Fitting a nanobody to the helices of a VapC toxin

The site on this VapC family toxin, from a type II toxin-antitoxin system of an Actinomycetes bacterium, mixes greasy helical surface with charged and polar side chains. A binder has to cover the former without stranding the latter away from water. All structures and binding outcomes here were computed, and none came from an experiment.

The target: MTFLDAYGLIALVVDGPAADEVQALLRSGDGRVVTVNLAEAVDVATRVHGASGKDLRSVIEPLLLSRSLVSVVSDEQQAWVAGELRAQHYDRRAQALSLADCFLIAHALADGAAIATADPAVAHVARVENVDLVPLPDSAGRRP

The starting nanobody: EVQLVESGGGLVQAGGSLRLSCVASGIILDDWFHAWYRQPPGNERDWVATIVGESTFYADSVKGRFTVSRDNAKNTLYLQMNSLEPEDTATYYCWDLEGNIWGQGTLVTVSS

A model of the two together, with the target as the first chain:
Amino acid sequence: MTFLDAYGLIALVVDGPAADEVQALLRSGDGRVVTVNLAEAVDVATRVHGASGKDLRSVIEPLLLSRSLVSVVSDEQQAWVAGELRAQHYDRRAQALSLADCFLIAHALADGAAIATADPAVAHVARVENVDLVPLPDSAGRRP
Amino acid sequence: EVQLVESGGGLVQAGGSLRLSCVASGIILDDWFHAWYRQPPGNERDWVATIVGESTFYADSVKGRFTVSRDNAKNTLYLQMNSLEPEDTATYYCWDLEGNIWGQGTLVTVSS
């Protein structure tokens, strides 16, 4: 079981460097997304990549319907953990760690799951919290 | 060279039927994720239908009228379209998730 951040989802739409590895996770049935990270993917795809949110939805929705990608809804226990994660790691170091990414980490901790990411801040916190990491390549082919 | 080639589009009267084909070359279509999309004139591309293994999934607007299928021996994805309506007018594309490739599209025009 592997949770994807917004970057991993966007890679499918824009055929980014991580597309092949994300596809492999989806093909195996191991891919998960927290609904807040799906929302972040819609926002980023629109503002950064010029793709409409409808374009992203047209790719992601059939994946969800077929269960090739499984979405996960957060409950209040996850909100407590996500908030504590951000408070703890933001205080130790200036990390550009979004609240959405803290939900991602909270879910991975609760399920004993891995995180697939190219984001150095997410990767750093995952390692500190002893969460398994699937490092994805960024636009330069670098992995966190 | 990897290609997807759609065919079978054309002009049809409302209530009519068409069968679209998508022939893959340079890759082998497998039992995983294949889909049909459509782009109406002047609009964004919409999802139409998906086949994953033997399971099929449809957009609400086409459910009960369209059927997606795959023939692995012919390396071909099909879309059977029945009870066509003017709002079905669009360029239809097939898509292979693994190769992340799109075909060139085939135009379907449904006249009233």

Numbering runs sequentially along each chain, with no antibody scheme. At the start, the binder's W32 lay against target Q23, L26 and R27, while its F33 covered P62 and L63. Its D30 and E98 formed salt bridges with target R27. Each variant was compared with the parent sequence, meaning the best design so far.

1. T50Y, in CDR2, was a probable impairment. The binder's threonine had only grazed target P62, and with tyrosine there was no reliable model of the complex. The ring may have been too bulky for the space.

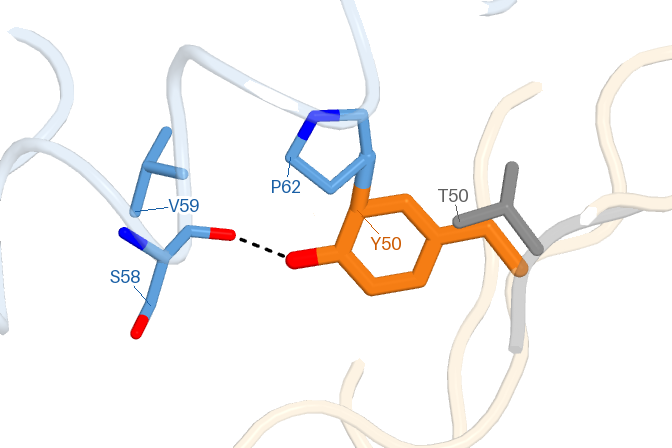
T50Y beside target S58, V59 and P62, with the old side chain in gray, the new one in orange and target residues in blue. Each close-up shows one of several predicted models, with close polar atoms joined by dashes; the text goes by what most predictions agree on, which may be fewer bonds.

2. F33I+L97V, in CDR1 and CDR3, was predicted to weaken binding. The binder's F33 had covered target P62 and L63, and its L97 had rested on Q23 and hydrogen-bonded to it through the backbone. The variant found no dependable pose. Both replacements were smaller and branched near the backbone, but their effects could not be separated.

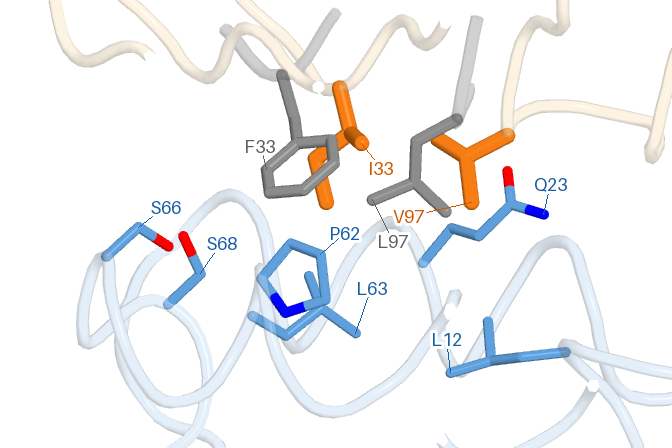
F33I+L97V with target L12, Q23, P62 and L63.

3. In silico, the L97E variant's affinity declined relative to the parent sequence, and its position on the target became uncertain. Glutamate could still offer a backbone hydrogen bond to target Q23, so the likelier problem was a charge where leucine had provided nonpolar packing.

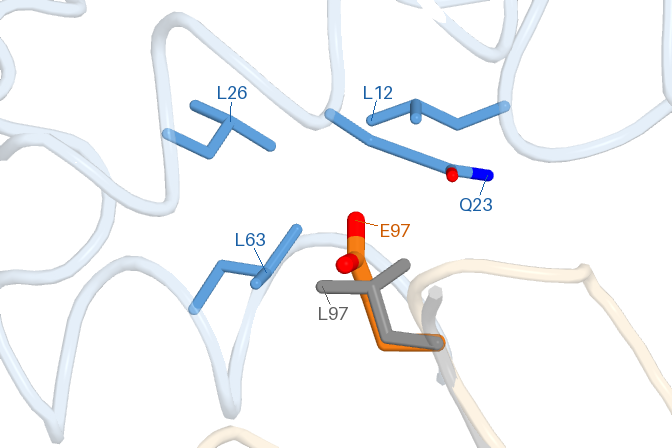
L97E laid onto the earlier design's pose, near target L12, Q23, L26 and L63.

4. The binder bearing W32Q was expected to stick less well than the parent sequence. Tryptophan had spread across target Q23, L26 and R27, whereas the glutamine variant could not be placed with confidence. This pose may have relied on the broad ring.

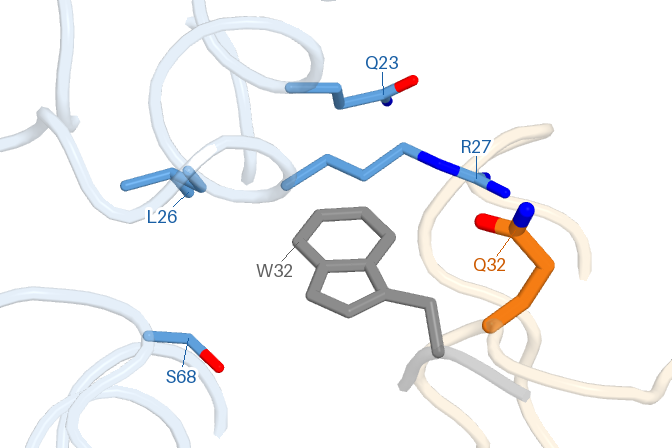
W32Q laid onto the earlier design's pose, near target Q23, L26 and R27.

5. V52L, in CDR2, was a large predicted improvement and became the parent sequence. Valine had touched only target S66, while the longer leucine also reached L63. Elsewhere, the binder's W32 gained contact with L63 and a hydrogen bond to Q23, and its F33 reached V59. In the framework, Y37 lost its hydrogen bond to the target's S58 backbone, and E44 let go of target S52 and K54. The gain may have reflected this wider resettling as much as the leucine's own contact.

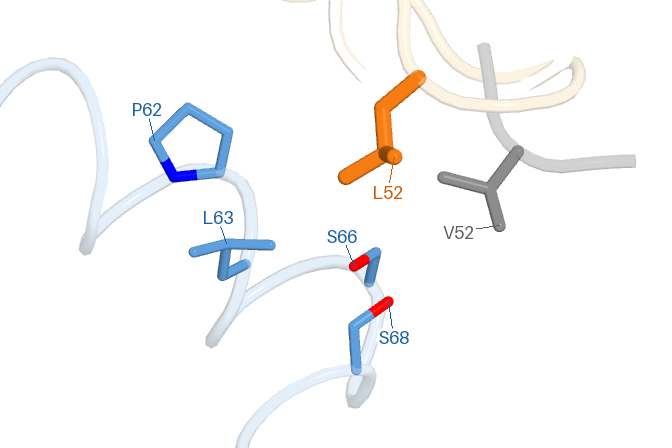
V52L with target P62, L63, S66 and S68.

6. F57I, also in CDR2, left computed binding about as it was. Isoleucine lay against target P62 and L65 just as phenylalanine had, suggesting that nonpolar bulk sufficed here without a ring. The parent sequence kept F57.

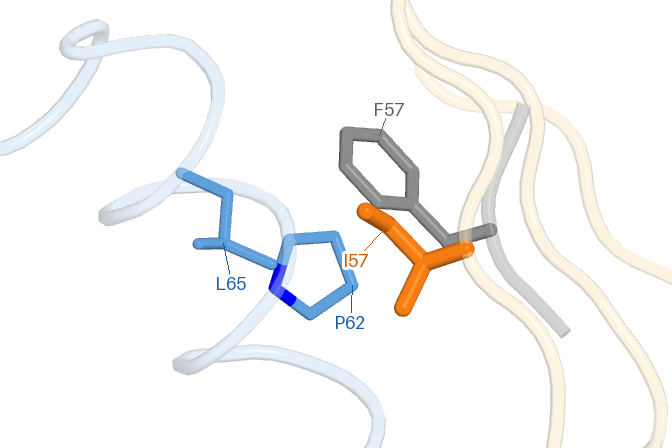
F57I with target P62 and L65.

7. The modelled affinity of F57I+L97S fell far below that of the parent sequence, and no convincing pose emerged. The binder's L97 had been touching target V59 and bonding to Q23 through its backbone. Since F57I alone was tolerated, the small, polar serine was the likely cause.

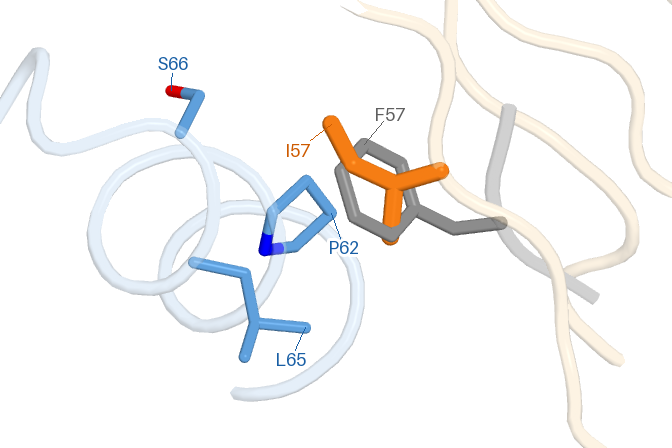
The F57I change of this variant, with target P62, L65 and S66.

8. With F33Y, the binder was predicted to hold the target better, and this became the parent sequence. Tyrosine kept phenylalanine's contacts with target V59, P62 and L63 and added hydrogen bonding to the backbone of S58 and V59. Its hydroxyl apparently found polar partners without costing the ring its nonpolar seat.

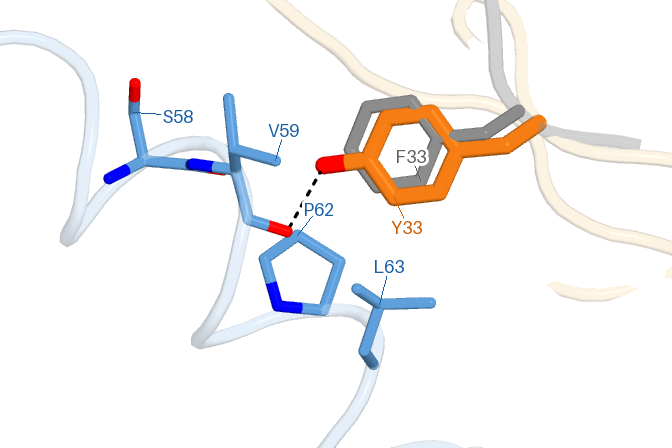
F33Y with target S58, V59, P62 and L63.

9. Y33L+L97Y was a probable impairment, and a large one. Leucine at binder position 33 could not hydrogen-bond to the target backbone as tyrosine had, and position 97, next to target Q23, had to house a larger ring. The complex could not be modelled reliably, and either change might have been responsible.

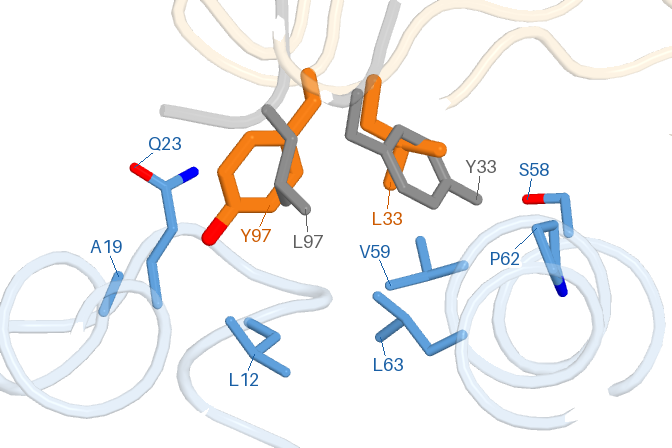
Y33L+L97Y with target Q23, S58, V59, P62 and L63.

10. D30N+Y33N, both in CDR1, sharply weakened predicted binding and left no trustworthy pose. One change removed the charge that paired with target R27, and the other removed the ring covering V59, P62 and L63. This variant could not show how much each loss mattered.

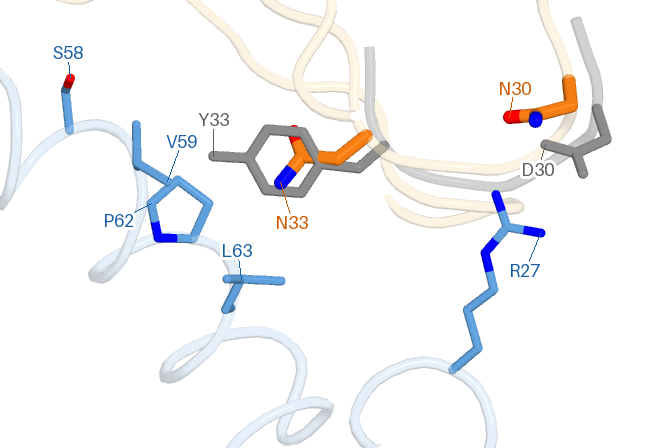
D30N+Y33N with target R27, S58, V59, P62 and L63.

11. In silico, the S55E variant's affinity was on par with the parent sequence. This CDR2 serine had no consistent contact with the target, while glutamate reached S66. That touch brought no salt bridge and seemed to add little, so S55 stayed.

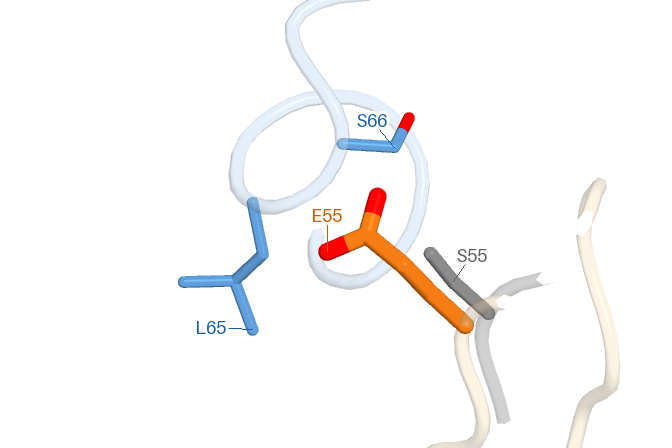
S55E with target L65 and S66.

12. The binder bearing the reversion L52V was expected to stick about as well as the parent sequence. Valine lost target L63 but kept S66, which the binder's F57 now touched too. The contacts did not explain why leucine had mattered so much earlier, though Y33 may by now have steadied the interface enough to make it dispensable. L52 was retained.

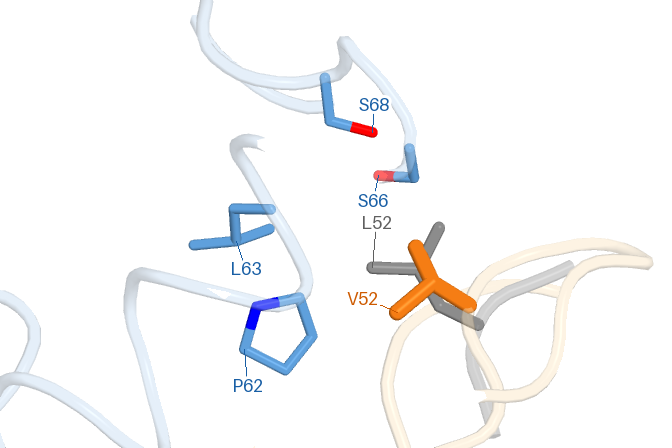
L52V with target P62, L63, S66 and S68.

13. Y33V was a probable impairment. Valine only brushed target L63, giving up the tyrosine's cover of V59 and P62 and its hydrogen bonding to the backbone. A new salt bridge from the binder's D31 to target R27 apparently could not make up for so short a side chain.

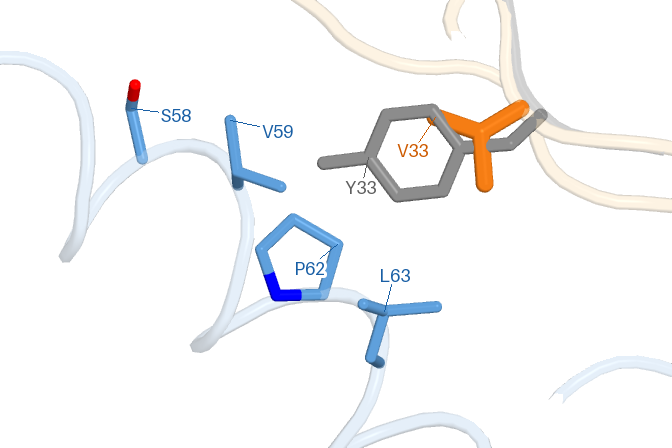
Y33V with target S58, V59, P62 and L63.

14. W32K, in CDR1, left predicted binding roughly unchanged. Tryptophan had been lying against target L26, R27, L63 and S68. Lysine instead formed a salt bridge with target D20, and the binder took a different pose. The tie therefore seemed to reflect another way of binding, with no sign that lysine could fill the ring's place. W32 stayed.

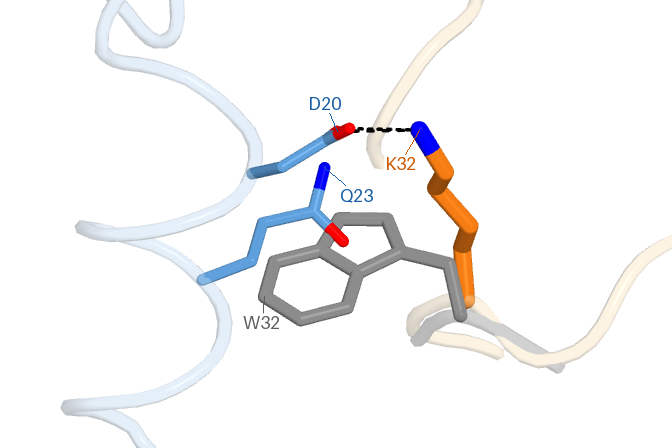
W32K with target D20 and Q23, the old binder laid onto the new pose.

15. The computed affinity of Y33R dropped far below that of the parent sequence, with no credible placement on the target. Arginine can donate hydrogen bonds, but it would have brought a charge to nonpolar target V59, P62 and L63, probably a poor trade for the tyrosine ring.

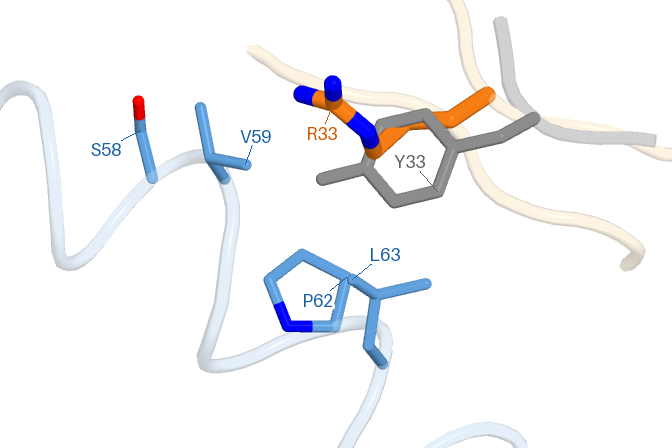
Y33R with target S58, V59, P62 and L63.

16. With S55E+E98S, the binder was predicted to stick better, and both changes were kept. Its E55 again touched target S66. In CDR3, E98 had made a salt bridge with target R27 and a backbone hydrogen bond to Q23, whereas serine simply hydrogen-bonded to R27. The binder's D46 also regained a salt bridge with target K54. S55E alone had made no clear difference, which pointed to E98S, at least alongside E55. With the binder's D30 already pairing with R27, a neutral partner may have been cheaper to pull out of water than another acid.

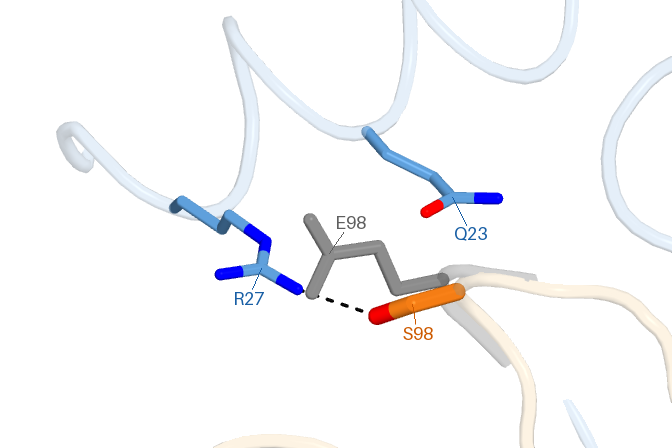
The E98S change with target Q23 and R27.

The best design overall carried F33Y+V52L+S55E+E98S. It had a confidently modelled interface and was predicted to bind far better than the starting nanobody.

Its sequence: EVQLVESGGGLVQAGGSLRLSCVASGIILDDWYHAWYRQPPGNERDWVATILGEETFYADSVKGRFTVSRDNAKNTLYLQMNSLEPEDTATYYCWDLSGNIWGQGTLVTVSS

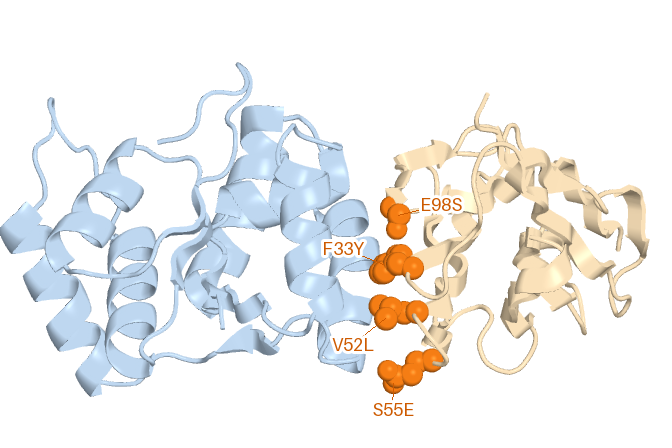
The whole final complex, with the target in pale blue, the binder in pale orange and the side chains that differ from the start as orange spheres.

For this target, the predictions favor a tyrosine at binder position 33, covering target V59, P62 and L63 while hydrogen-bonding to the backbone of S58 and V59. They favor nonpolar side chains at binder positions 52 and 57, along target P62 to S66, though the exact choice had some latitude. In this pose, they also favor tryptophan at 32 against target L26 and R27, and leucine at 97 beside Q23. The preferred partners for target R27 were an aspartate at binder position 30, never changed on its own, and a neutral serine at 98. The models argue against a bulky ring at 50, glutamine at 32, a small or charged residue at 33, and a polar or acidic one at 97.